The target is an ATP-dependent DNA helicase from Hydra vulgaris.

Target sequence: MTLSTKQKLAFQWFDEGLNFFITGSAGCGKSYILDAIASSDQIFKNIAVTASTGKAAHQINGMTVHSFAGIEIGTKSVDYYYKHMQVDVLERWRNTHVLIIDEISMLNAETFDLLHHLACKINQCNDELFGGIQVITCGDFRQLPPVKGEYVFKSAVWKKYMFNVIELTESFRQENIEFFNALNEIRIGK

Starting minibinder: SLKEKFEEAVEEFYEEVDKVENEEIVVEAWVEMFEIPSIYNVEGDVERAYNLAKELIEILKSL

This is the structural model for those sequences.
């Protein structure tokens, strides 16, 4: 069985240590690519498989990103969490090479930024995303939004680092036409 | 270069989409924008990616 061009690119970016976002409509194969990455080369990389919600984490046999990070519900400062972090959680952060975050649409911008700055503090590196941990996000922003706060793409951290995107949906041009048509209906009274 | 123009277009998109108040339009604009880097990275067609980014920006400005 041959991998698709997009699957091969995802593995290439994973191997190169690039940060990237996997997206597409429901049923497009996002979970398949994540499972393949998570199952692949575990000898050389420690891969943390997380999701934004407990339900999503259960479905991928992982944990919530909050539990991984030791940030409870994420309402306190970076300094508070760093100062009070249990040794095993701190070691987990420092031993992690790759962080996968599934169901990204439900993670708000404030929590994403908190995680980034916490990772940077733990790894003593402020000039790379998550202190040099490779971050792979996955989701569909047309699905459920965060319960509170802004979409993660409003984050300056996201905008700076999450430029590499793999879109699994078949036709960009078809969806673009539908978007143009919807906007034209809004503009008819100008 | 064309690559530099594309990167500038991405920055312009960030500025224009932040001005949009309608959340449904914001989400659709970002979803469309996410598809553009895939064209750049998978097909290597920087010109097509740039042109699509500029089209999206012009739609946002027309709101």
């Amino acid at each position: 069985m041959t991998l698709s061009t997009k699957q091969k690119l995802a593995f290439q970016w994973f191997d190169e240590g690039l940060n990237f976002f996997i997206t597409g409509s429901a049923g497009c194969g996002k979970s398949y690519i994540l499972d393949a990455i998570a199952s692949s080369d575990q000898i050389f990389k420690n891969i943390a498989v997380t999701a934004s919600t407990g339900k999503a984490a259960h479905q991928i046999n992982g944990m919530t990103v909050h539990s991984f990070a030791g940030i409870e519900i994420g309402t306190k400062s970076v300094d508070y969490y760093y100062k009070h972090m249990q040794v095993d959680v701190l070691e987990r952060w420092r031993n992690t090479h790759v962080l996968i975050i599934d169901e990204i649409s439900m993670l708000n911008a404030e929590t994403f930024d908190l995680l980034h700055h916490l990772a940077c503090k733990i790894n003593q590196c402020n000039d790379e995303l998550f202190g040099g941990i490779q971050v792979i996000t996955c989701g569909d922003f047309r699905q459920l939004p965060p319960v509170k706060g802004e979409y993660v793409f409003k984050s300056a951290v996201w905008k700076k680092y999450m430029f590499n995107v793999i879109e699994l949906t078949e036709s960009f041009r078809q969806e673009n036409i539908e978007f143009f048509n919807a906007l034209n209906e809004i503009r008819i009274g100008k | 270069s064309l690559k530099e123009k594309f990167e500038e277009a991405v920055e312009e998109f960030y500025e224009e989409v932040d001005k949009v108040e309608n959340e449904e339009i914001v989400v659709e604009a970002w979803v469309e924008m996410f598809e553009i880097p895939s064209i750049y990275n998978v097909e290597g067609d920087v010109e097509r990616a740039y042109n699509l980014a500029k089209e999206l920006i012009e739609i946002l400005k027309s709101l």

All structures and effects on binding described here are computer predictions, not measurements.

## Mutant 1: E28M

Glu28, on the binder's second helix, forms a salt bridge with target Arg142 and rests against Phe179. What happens when uncharged methionine replaces it?

Result: The mutation is predicted to be neutral, and the starting design remains the current lead. Met28 touches both target residues, so nonpolar contact may offset the lost salt bridge.

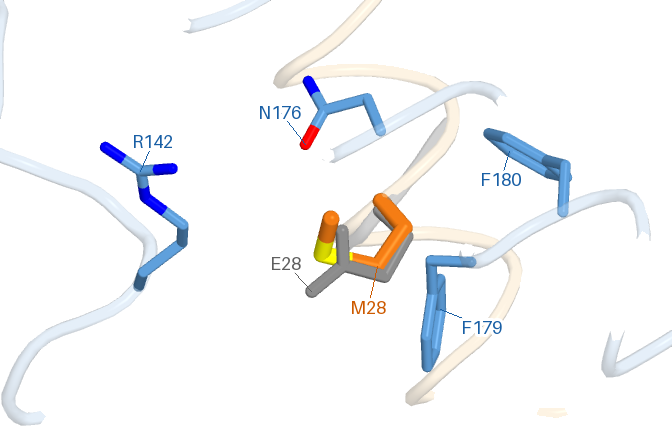
E28M near target Arg142 and Phe179, with the old side chain gray, the new one orange and target residues blue. These views use one predicted model apiece and draw its polar contacts as dashes; the text counts only contacts that most of the models share.

## Mutant 2: E32I

One turn along, binder Glu32 lies against target Asn176 and Phe179. How does a branched hydrophobic residue fare here?

Result: Computed binding is about the same. Ile32 keeps target Asn176 and trades Phe179 for Phe180, apparently an even exchange.

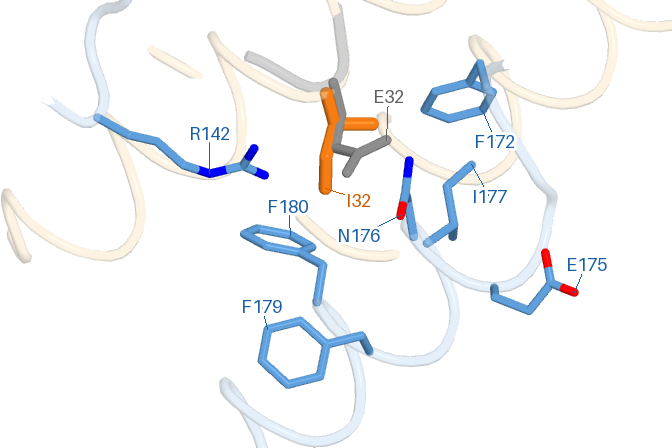
E32I with target Asn176, Phe179 and Phe180.

## Mutant 3: W30F

Trp30, in binder helix 2, contacts target Phe153 and Lys159. What does a smaller aromatic ring do?

Result: Computed binding goes down. Phe30 reaches only Phe153, and binder Pro37 loses target Phe163. The rigid phenyl ring may fit poorly enough to disturb packing farther along the helix.

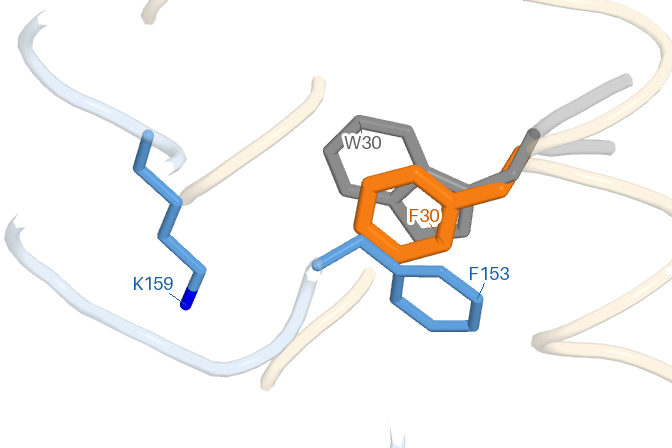
W30F with target Phe153 and Lys159.

## Mutant 4: E35K

Glu35, also in binder helix 2, touches target Phe172 and the similarly charged Glu167. What follows from reversing its charge?

Result: Computed binding goes up, and this mutant becomes the current lead. Lys35 still touches Glu167, though no longer Phe172. Relieving repulsion between the two acids probably outweighs placing the lysine near the target's positive Arg142.

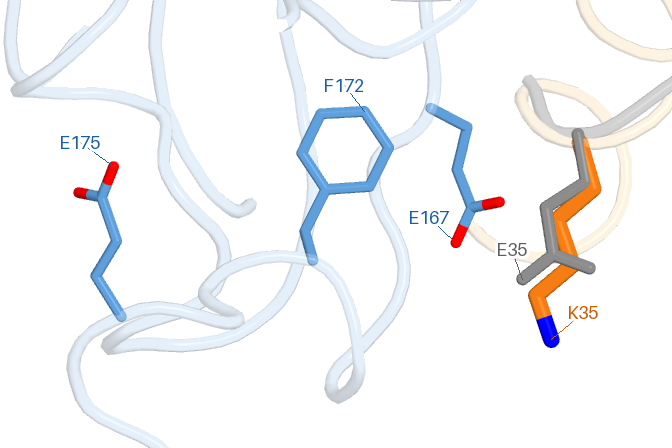
E35K with target Glu167, Phe172 and Glu175.

## Mutant 5: E28Y

In the current lead, Glu28 still pairs with target Arg142. How does tyrosine compare?

Result: The predicted effect is neutral. Tyr28 makes no lasting target contact, while binder Phe34 loses target Trp158 and binder Ser38 loses target Glu167. The salt bridge again seems dispensable.

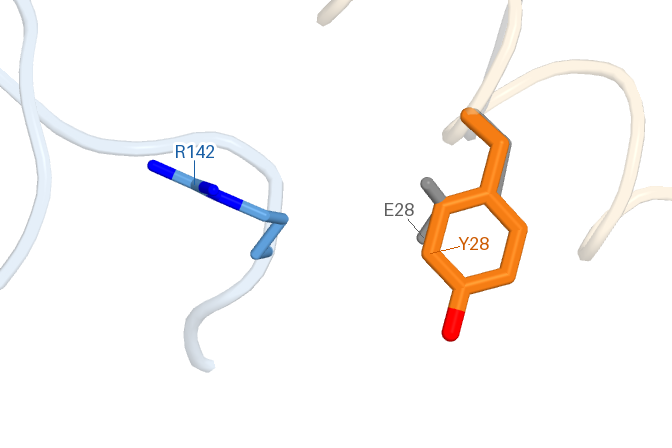
E28Y with target Arg142.

## Mutant 6: E23I

Glu23, early in binder helix 2, leans on target Tyr151. What if isoleucine faces that ring instead?

Result: The mutation is predicted to destabilize the complex. Ile23 still meets Tyr151, but the binder shifts. Despite new contacts, including a salt bridge from its Asp18 to target Lys154, its Tyr14 and Trp30 both let go of target Lys159. Losing an acidic side chain here may favor a poorer placement.

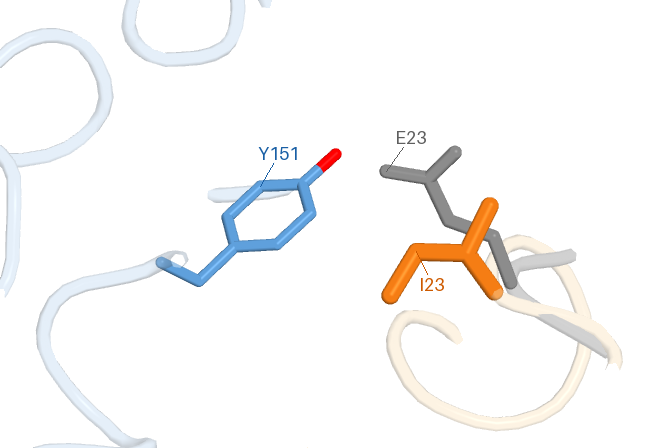
E23I with target Tyr151, the old binder overlaid on the new pose.

## Mutant 7: D18Q

Asp18, in binder helix 1, forms a salt bridge with target Lys159. What is the effect of glutamine, polar but uncharged?

Result: It is predicted to be deleterious. Gln18 finds no stable partner, and the binder moves, gaining some hydrophobic contacts but losing others, along with the hydrogen bond from its Tyr14 to the backbone of target Lys159. The charge pair likely helps hold helix 1 in place.

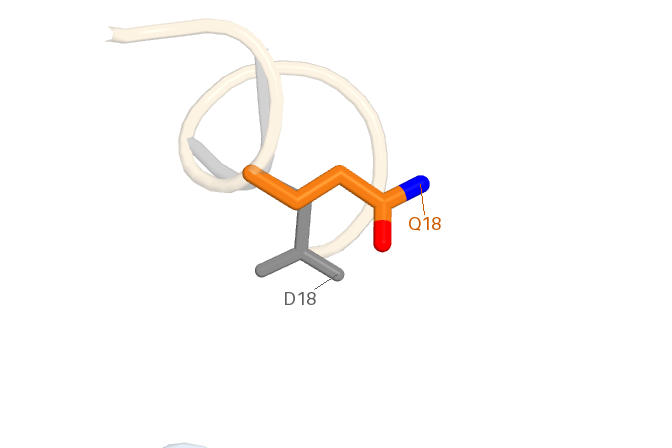
D18Q, the old binder overlaid on the new pose, with no target residue near enough to draw.

## Mutant 8: D18P

What if the same Asp18, paired with target Lys159, becomes proline?

Result: Computed binding goes down sharply, and the binder can no longer be placed reliably on the target. Proline removes the charge and lacks a backbone amide hydrogen, so it may distort helix 1 as well.

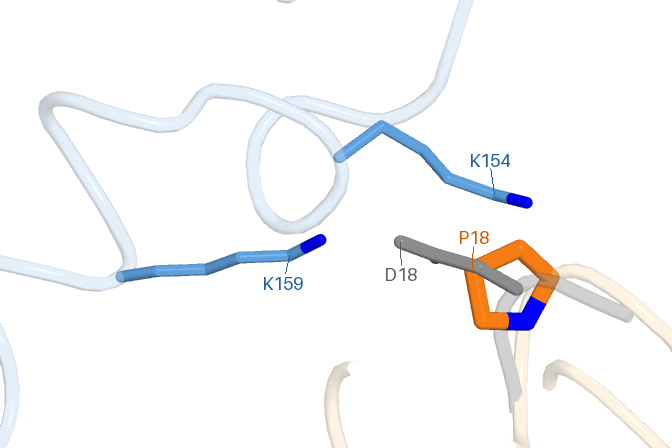
D18P overlaid on the earlier design's pose, with target Lys154 and Lys159.

## Mutant 9: P37L

Pro37 sits within binder helix 2, against target Phe163 and Val165. How does leucine do in its place?

Result: It is predicted to stabilize the complex greatly, making E35K/P37L the current lead. Leu37 keeps both partners, and binder Ser38, Tyr40 and Asn41 gain contacts with target Ile166, Phe163 and Asn164, respectively. A salt bridge from binder Glu32 to target Arg142 is lost. Leucine probably fills the hydrophobic patch better and permits a more regular helix, letting its neighbors settle onto the target.

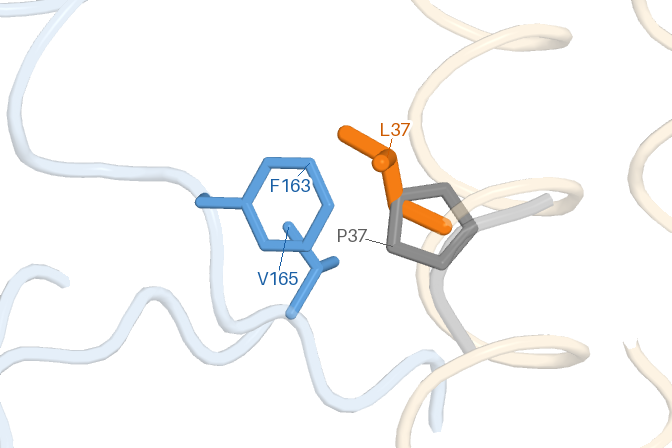
P37L with target Phe163 and Val165, the old binder overlaid on the new pose.

## Mutant 10: L52F

Leu52, in binder helix 3, only grazes target Asn176. Does a larger side chain make a difference?

Result: Computed binding holds level. Phe52 brushes target Asn176 and Phe180, presumably too lightly to matter.

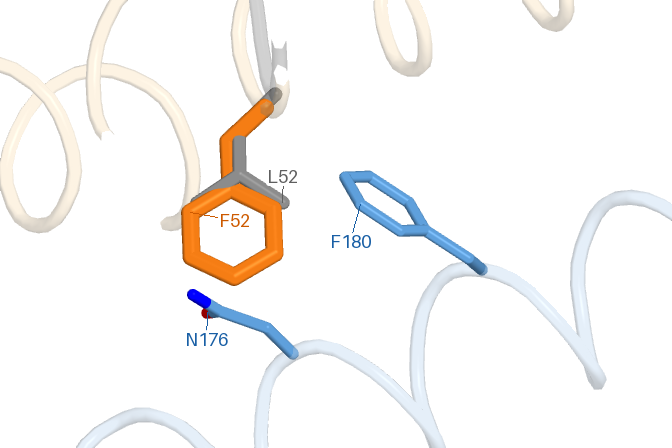
L52F with target Asn176 and Phe180.

## Mutant 11: E23D

Binder Glu23 rests on target Tyr151. What happens when it is shortened but keeps its charge?

Result: The change is predicted to be neutral, although Asp23 has no persistent target contact. Set beside E23I, this suggests that acidic or polar character matters more here than touching Tyr151.

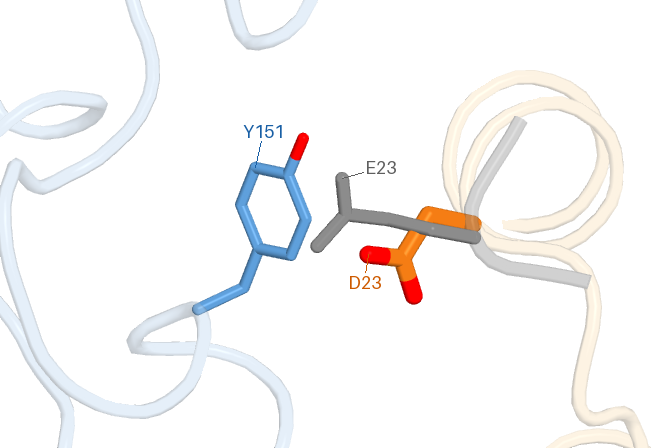
E23D with target Tyr151.

## Mutant 12: E55K

Glu55, in binder helix 3, has no regular partner on the target. What does charge reversal do here?

Result: Computed binding is essentially unchanged. Binder Lys35 picks up target Phe172, but Lys55 itself stays unengaged, which likely explains the tolerance.

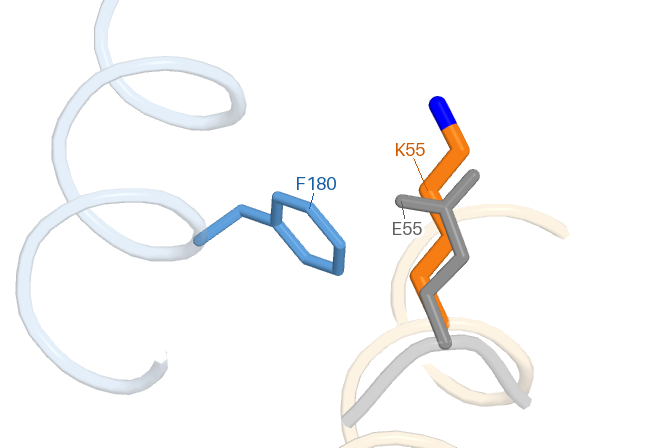
E55K with target Phe180.

## Mutant 13: F34L

Phe34, in binder helix 2, nestles among target Phe21, Phe141, Phe153, Trp158 and Val165. How does this pocket respond to leucine?

Result: The mutation is predicted to be neutral. Leu34 retains Phe21, Phe141 and Val165 but loses Phe153 and Trp158. A smaller hydrophobic group appears sufficient.

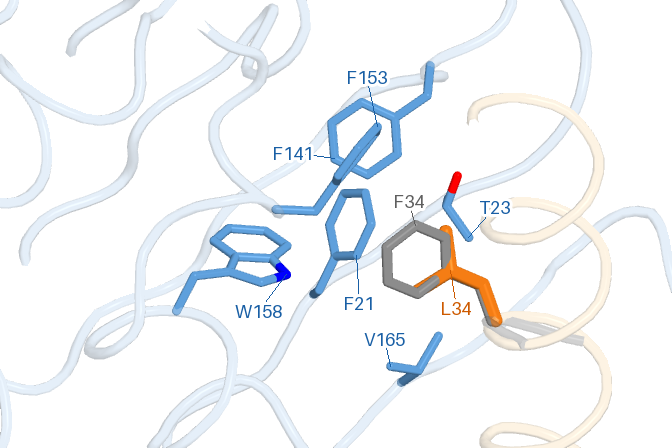
F34L among target Phe21, Phe141, Phe153, Trp158 and Val165.

## Mutant 14: E32I

Binder Glu32 still touches target Asn176 and Phe179. How does isoleucine fare with E35K/P37L present?

Result: Once again, computed binding hardly moves. The binder shifts, and Ile32 meets target Phe179, Ala182, Leu183 and Ile186. The contacts do not explain why this added hydrophobic packing brings no gain.

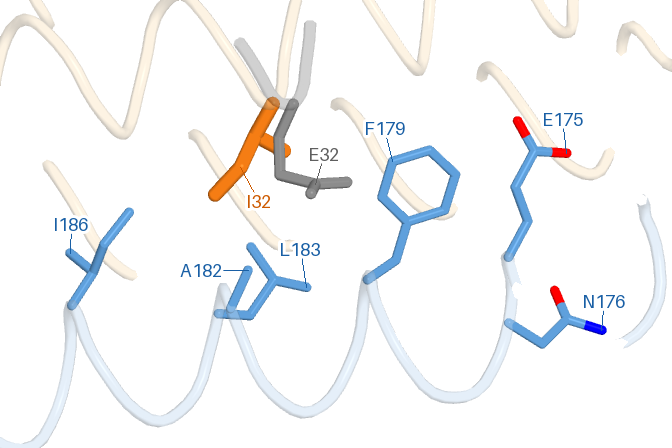
E32I with target Phe179, Ala182, Leu183 and Ile186.

## Mutant 15: W30M

Binder Trp30 spans target Phe153 and Lys159. What does flexible methionine do there?

Result: Its predicted effect is neutral. Met30 keeps only Phe153, binder Tyr14 loses its hydrogen bond to target Lys159, and binder Val27 gains target Arg142. Since W30F also gave up Lys159, that loss alone seems not to explain its penalty. Methionine may adapt better than a phenyl ring, or Leu37 may now cushion the change.

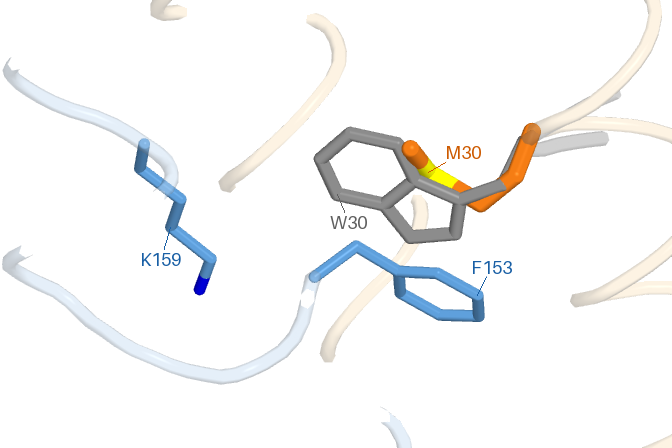
W30M with target Phe153 and Lys159.

## Mutant 16: E28K

Binder Glu28 pairs with target Arg142 and touches Phe179. What comes of making it positive?

Result: The complex is predicted to be about as stable as before. Lys28 forms a salt bridge with target Glu185 and touches Ile186, so one charge pair plausibly replaces another.

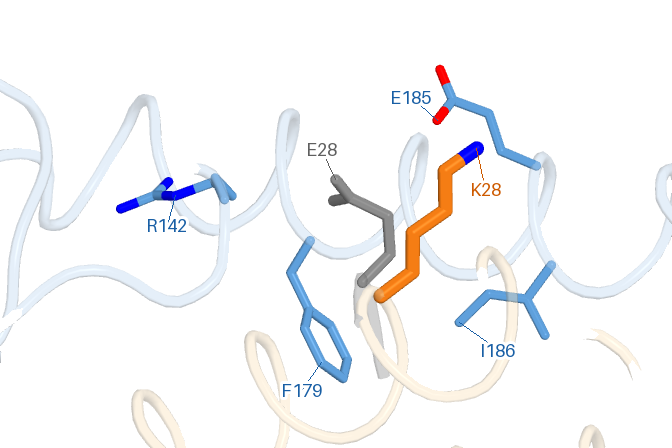
E28K with target Arg142, Phe179, Glu185 and Ile186.

## Mutant 17: R48K

Arg48, in binder helix 3, lies against target Phe172. How does lysine, with the same charge, compare?

Result: Computed binding stays about the same. Lys48 makes no consistent target contact, but binder Lys35 now touches Phe172, perhaps compensating.

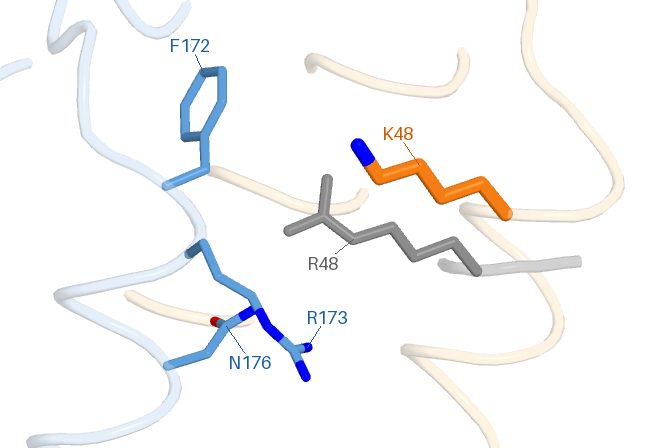
R48K with target Phe172, Arg173 and Asn176.

## What the predictions favor

The best design overall is E35K/P37L, with computed binding far above that of the start. No other mutation is carried forward.

Final sequence: SLKEKFEEAVEEFYEEVDKVENEEIVVEAWVEMFKILSIYNVEGDVERAYNLAKELIEILKSL

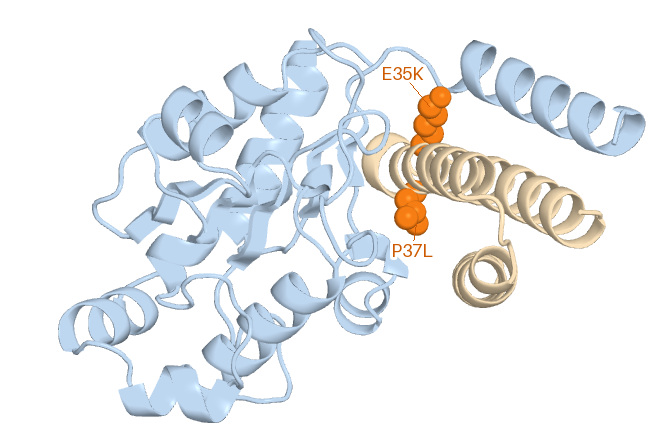
The final complex, with the target pale blue, the binder pale orange, and the E35K and P37L side chains as orange spheres.

Binder helix 2 carries most of the modelled interface. The predictions favor hydrophobic side chains along it: leucine over proline at 37, against target Phe163 and Val165; phenylalanine or leucine at 34, in the aromatic pocket; and tryptophan or methionine at 30, against target Phe153. At 35, beside target Glu167, they prefer lysine to glutamate. On helix 1 they favor keeping Asp18, which joins binder Tyr14 in holding target Lys159.

Binder positions 28, 32, 48, 52 and 55 tolerate the mutations tried without predicted gain. The predictions argue against phenylalanine at 30, isoleucine in place of an acid at 23, and glutamine or especially proline at 18.